The target was antibiotic biosynthesis monooxygenase from Thermodesulfobacteriota.

Target sequence: MVQASIRISVPLEKLKEVLQTFKAILGPIRSEPGCVSCRCYIDAEAENNICFLEEWQGDADLEAHLRSDHFGVLIGAIDLFVEDPEVRFQTIASTAGAEAIKAARAR

Starting minibinder sequence: SIERALRAFVRELGIPAEVEGSDEYRAAKAILKLGIDYYRSKPDPEVRERKVARRYDALYALARIMKRRAQ

Predicted starting complex, target first:
Amino acid sequence: MVQASIRISVPLEKLKEVLQTFKAILGPIRSEPGCVSCRCYIDAEAENNICFLEEWQGDADLEAHLRSDHFGVLIGAIDLFVEDPEVRFQTIASTAGAEAIKAARAR
Amino acid sequence: SIERALRAFVRELGIPAEVEGSDEYRAAKAILKLGIDYYRSKPDPEVRERKVARRYDALYALARIMKRRAQ
């Protein structure tokens, strides 16, 4: 499983338009082949900091997404508002669920 | 106006008027509005040309999405 994250700092006066643009593509992205999840988060300590987070089943799915119209909207819109987005692509080596919390707290 | 420009853009590309209520149409309006604000503030011709190209890339991507939904 691979993850893509895009973190941006948006001027507050442009926040509404940026969120409207992202809202138009979240659902469509989730319907793309191999999309596990796609969500947009706002930083609780900095309301103008947005994280667009995607999870994909494999590299091929992510690569096809990067060529898609939906990604074109995302990156094209970001270029209008933000100079240096933080973009990361990460491979998930392993996943554990809530059972890890119980294990860690047991003595 | 932004509304007239967007309706002309959608009509020129053969996209039916019923898309005007969609999230994609609202996104295109937002991109047009933000592009106008940018052009007023940035005198550098090279940066302006790049931003114009990016704006069109995003608008055409949205147009293809709206066209597919209408068909």

All structures and binding changes described here were computed predictions for each mutant, not measurements.

The first mutant carried A61H, in the binder's fourth helix, where alanine rested against target D69. The predicted effect was neutral for binding. Histidine hydrogen-bonded to D69 and reached target G72, but these gains may only have repaid the cost of taking polar groups out of water. The starting design was retained.

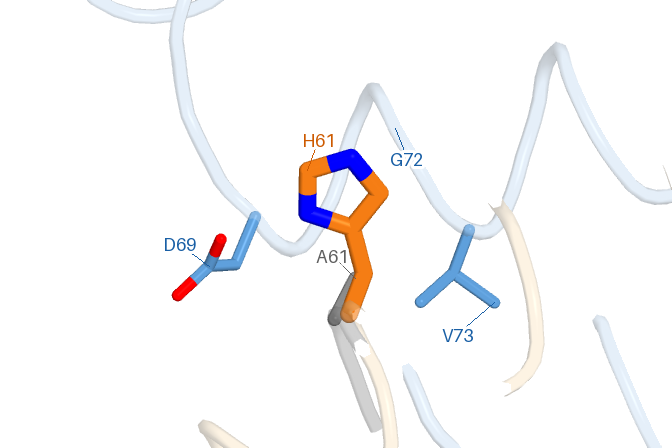
A61H beside target D69, G72 and V73, with the old side chain gray, the new one orange and target residues blue. Dashes in these pictures mark polar contacts in a single prediction; the discussion ignores those that don't recur across predictions.

R54K changed a fourth-helix arginine that lay against target D79 and formed a salt bridge with it. The substitution seemed to leave predicted affinity where it was. Lysine only grazed D79, suggesting that this salt bridge was dispensable, but with nothing gained, R54 stayed.

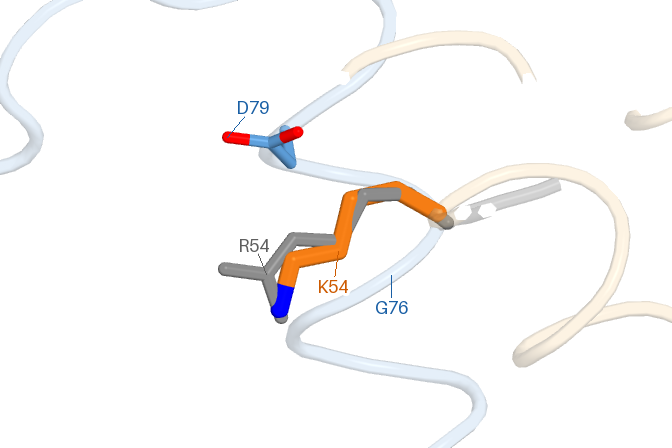
R54K with target G76 and D79.

I65Y replaced a fourth-helix isoleucine touching target D69 and H70. With it, the binder was expected to bind less avidly. The mutant could not be placed reliably on the target, so poor accommodation of the rigid aromatic ring was only a possible explanation.

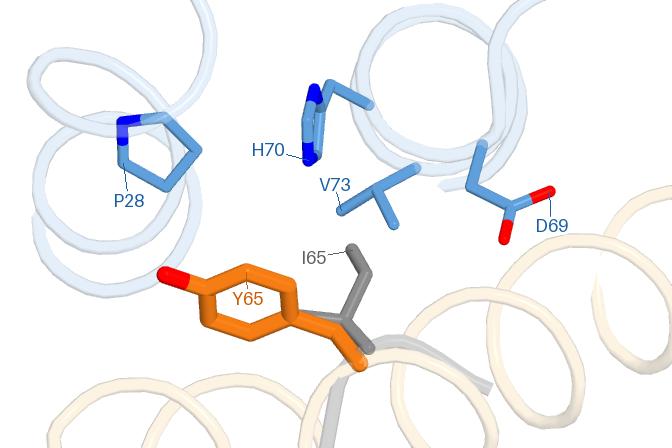
I65Y near target P28, D69, H70 and V73.

I65M exchanged the same isoleucine, beside target D69 and H70, for methionine. The computed effect was favorable for binding. Methionine kept H70 and traded D69 for target P28, probably because its flexible, unbranched chain reached farther. Elsewhere, binder D37 gained a salt bridge with target K14, and binder K51 met target L80. This mutant became the best design so far, and I65M was carried forward.

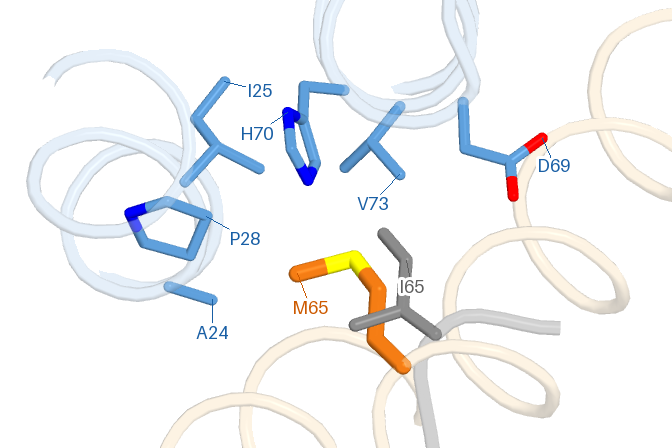
I65M among target A24, I25, P28, D69, H70 and V73.

R26L altered a third-helix arginine that leaned on target Q20. Modelled affinity appeared to stay level with that of the best design so far. Leucine still touched Q20, so that contact apparently needed no charge. New contacts from binder D23 to target K23 and binder R55 to target L80 brought no net benefit, and R26 stayed.

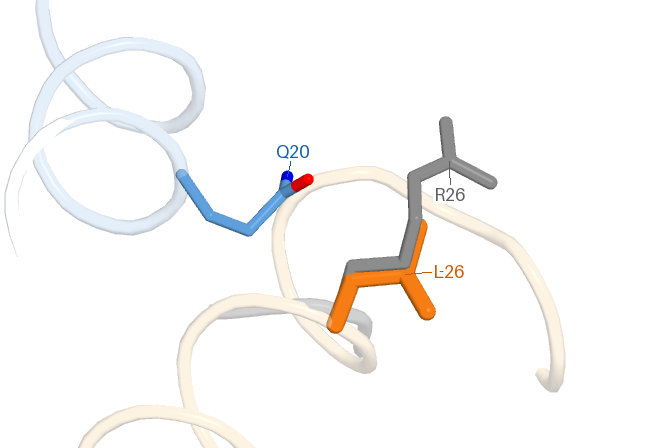
R26L beside target Q20.

L34H replaced a third-helix leucine nestled against target K14, E17, A77 and F81. This mutant was predicted to hold the target less tightly. Histidine kept all but A77, while binder R26, I31 and D37 lost their respective contacts with target Q20, T21 and K14. A flat, polar ring probably suited this partly hydrophobic site less well than leucine.

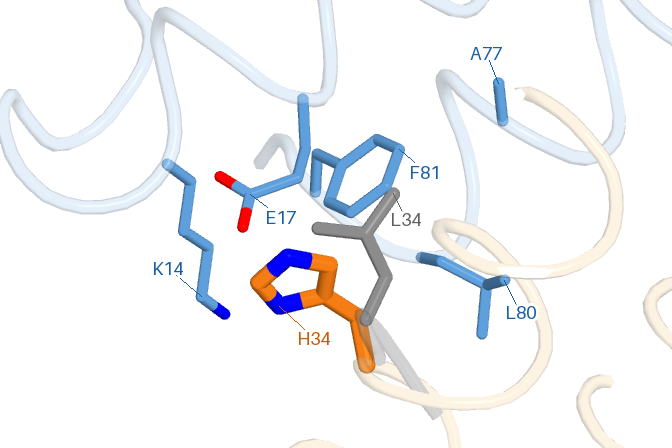
L34H among target K14, E17, A77, L80 and F81.

R64E reversed the charge of a fourth-helix arginine that touched target D69 and paired with its carboxylate. The predicted effect was unfavorable for binding. Glutamate hardly reached D69, and binder R68 also lost its salt bridge to that residue. Repulsion between the two acidic side chains was the likely cause.

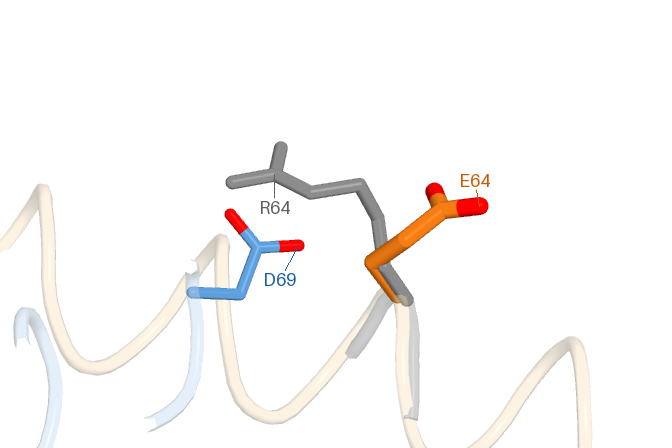
R64E beside target D69.

R68P put proline in place of the other fourth-helix arginine bridging to target D69. It seemed to leave computed affinity lower. Proline made no lasting contact with the target, although binder R55 met target L80. Besides removing a useful charge, proline may have disturbed the helix, since it lacks a backbone amide hydrogen.

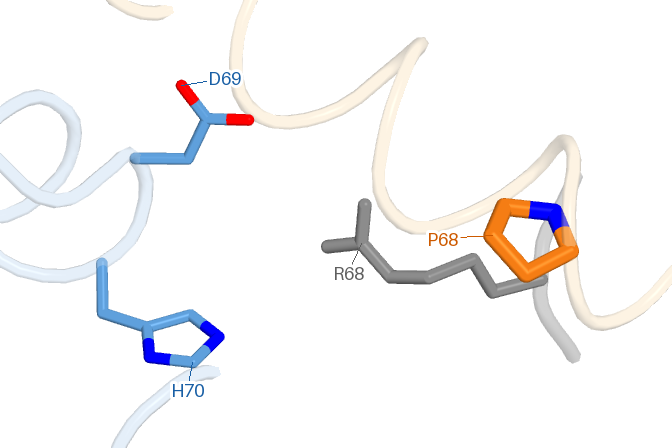
R68P with target D69 and H70.

D23Y changed a third-helix aspartate resting on target A24. With tyrosine there, the binder was expected to bind less avidly. The ring touched both target K23 and A24, but the salt bridge from binder R68 to target D69 disappeared. That loss may have outweighed the local gain, though the contacts did not reveal how it arose.

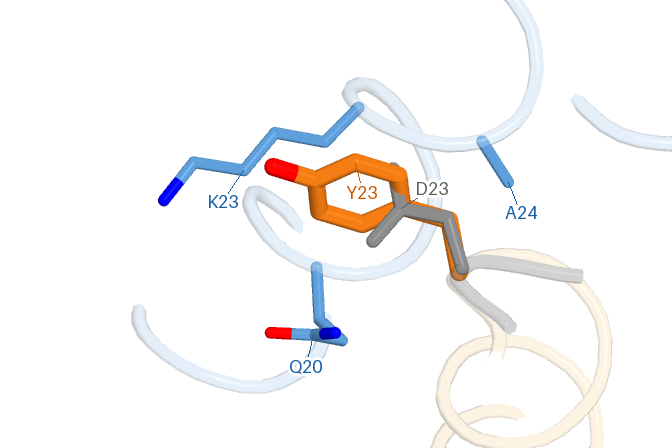
D23Y near target Q20, K23 and A24.

M65V shortened the methionine that reached target P28 and H70. The modelled effect was strongly unfavorable for binding, and no dependable bound arrangement emerged. Taken with isoleucine and tyrosine, valine suggested that this position needed length and flexibility together, and that hydrophobicity alone was insufficient.

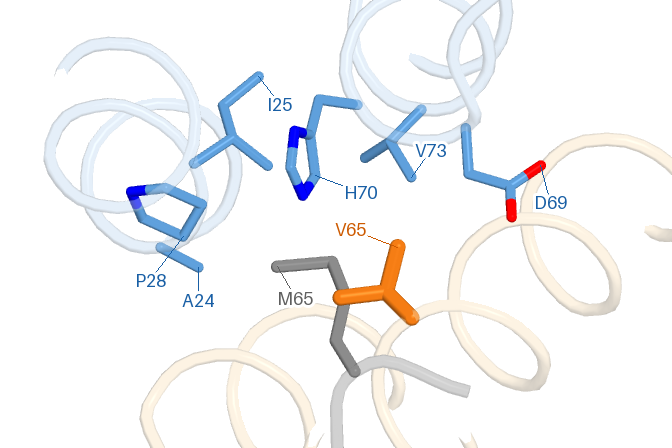
M65V among target A24, I25, P28, D69, H70 and V73.

A27L enlarged a third-helix alanine that sat against target T21. Predicted affinity came out far lower. Leucine kept T21 and added target V73, and binder M65 met target D69, but binder D23, R26 and A30 lost target A24, Q20 and E17, respectively. The larger side chain probably acted as a wedge, lifting its neighbors off the target.

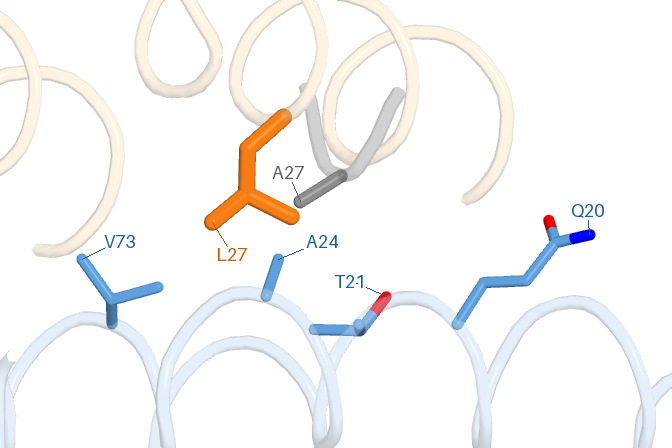
A27L with target Q20, T21, A24 and V73.

R55A trimmed a fourth-helix arginine that had no consistent partner on the target. With it, the binder was predicted to bind much more avidly. Alanine settled against target L80, which binder K51 no longer touched, and binder A58 gained target V73. Removing a long, charged side chain plausibly let the helix seat better on this hydrophobic surface. I65M+R55A became the best design so far.

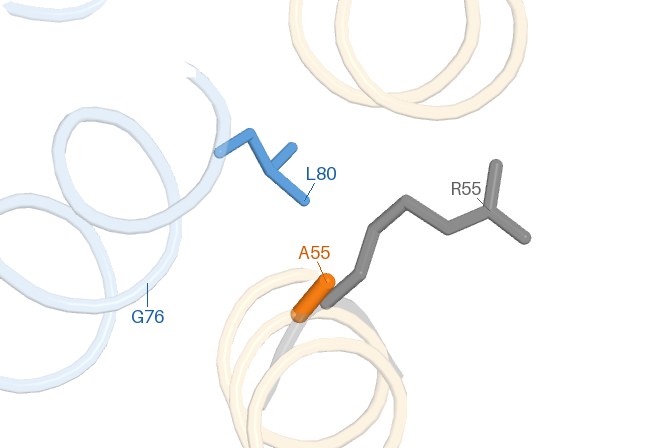
R55A beside target G76 and L80.

I31V, made on that background, removed a methyl group from a third-helix isoleucine touching target T21 and A77. The computed effect was neutral for binding. Valine only skimmed target T21, A77 and L80, but a new contact between binder A30 and target Q20 may have compensated. I31 was retained.

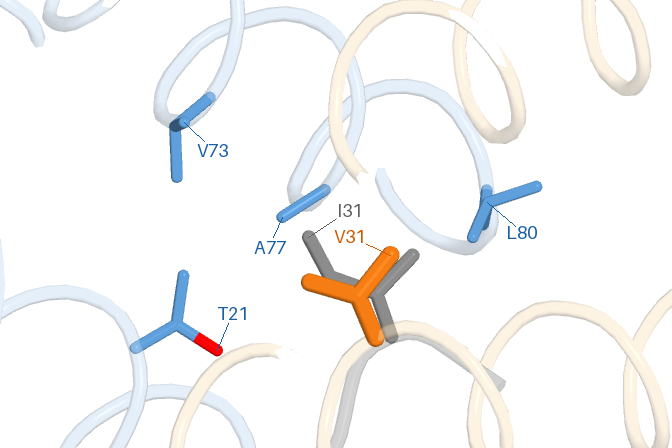
I31V among target T21, V73, A77 and L80.

A30V added bulk to a third-helix alanine lying against target E17. It appeared to leave modelled affinity lower. Valine kept E17 and binder R64 gained packing against target D69, but binder K33 and L34 no longer packed against E17, and binder A58 lost target V73. The branched side chain may have crowded a closely fitted patch.

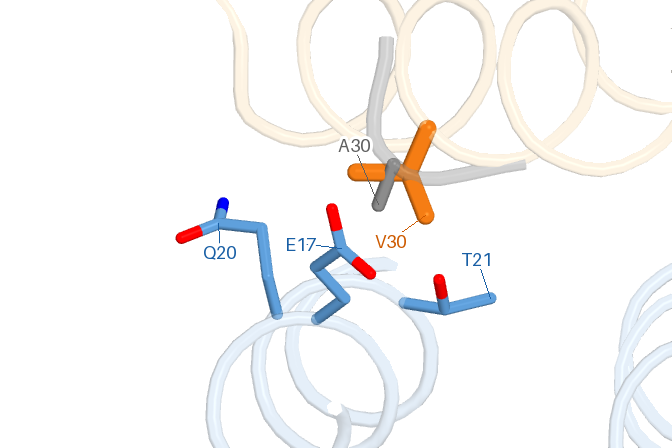
A30V near target E17, Q20 and T21.

A58G removed the fourth-helix methyl group that touched target V73. The mutant was expected to bind about as before. Glycine only brushed target G72 and V73, and binder L34 lost target L80. Neither weakened contact seemed essential, but the substitution offered no advantage and was set aside.

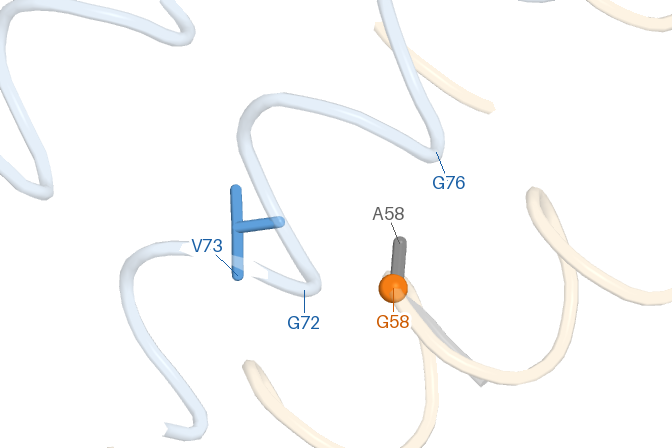
A58G with target G72, V73 and G76.

G35M gave a side chain to a third-helix glycine that scarcely reached target L80. The predicted effect on binding was neutral. Methionine lay against L80 while binder L34 lost its own contact with it, so one hydrophobic contact probably just replaced another. G35 stayed.

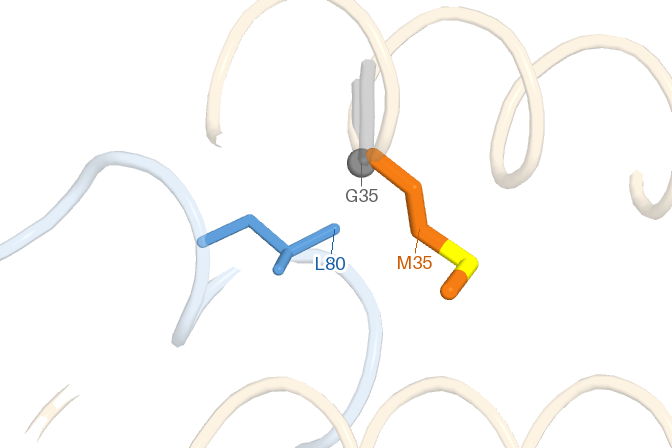
G35M beside target L80.

A61N placed an amide at the fourth-helix alanine resting on target D69. It seemed to leave computed affinity lower. Asparagine kept that contact and hydrogen-bonded to the D69 backbone, so the contacts did not explain the decline. Its weak helix-forming tendency may have contributed. As with histidine here, an added hydrogen bond brought no improvement.

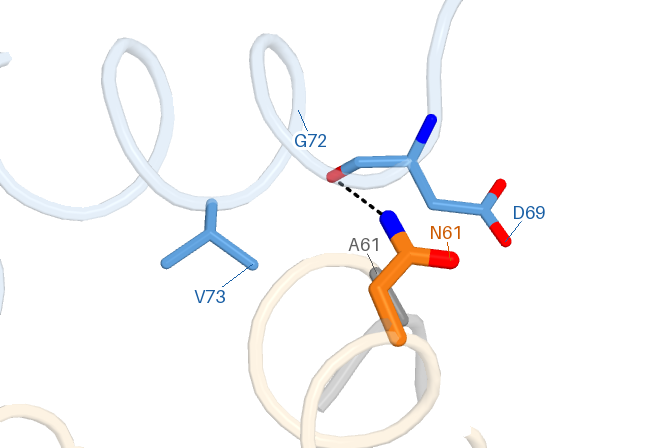
A61N near target D69, G72 and V73.

The best design overall was I65M+R55A, which had a confidently modelled interface and was predicted to bind far better than the starting design.

Final sequence: SIERALRAFVRELGIPAEVEGSDEYRAAKAILKLGIDYYRSKPDPEVRERKVARAYDALYALARMMKRRAQ

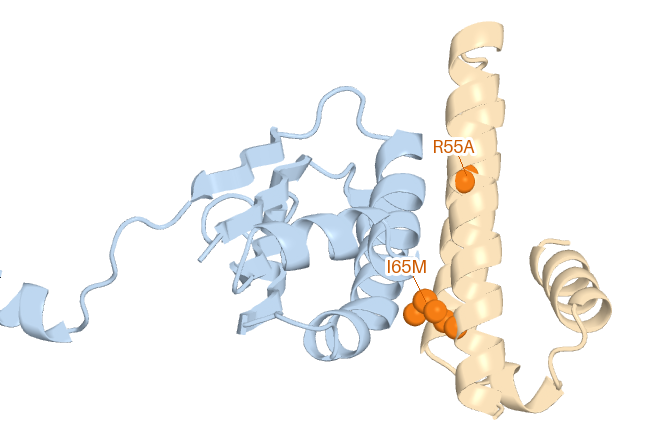
The whole final complex, with the target pale blue, the binder pale orange and the side chains from I65M+R55A as orange spheres.

The predictions favored a binder whose third and fourth helices lay close against the target, with nonpolar side chains in the middle and complementary charges around them. The gains came from a small alanine at binder position 55, facing target L80, and a long, flexible methionine at 65, reaching target P28 and H70. Alanine was also preferred at binder positions 27 and 30, against target T21 and E17, and leucine at 34, beside target F81. Among the charges, binder R64 and R68 were worth keeping opposite target D69. Binder K33, D37 and K51 bridged to target E17, K14 and E83, respectively, although none was substituted to test its importance.

Binder positions 26, 31, 35, 54 and 58 tolerated the substitutions tried, and 61 accepted histidine but fared worse with asparagine. The predictions argued against added bulk at binder positions 23, 27 and 30, histidine at 34, an acid at 64, valine or tyrosine at 65, and proline at 68. Overall, they favored side chains that preserved the fit of both helices over those that added a local contact at the expense of others.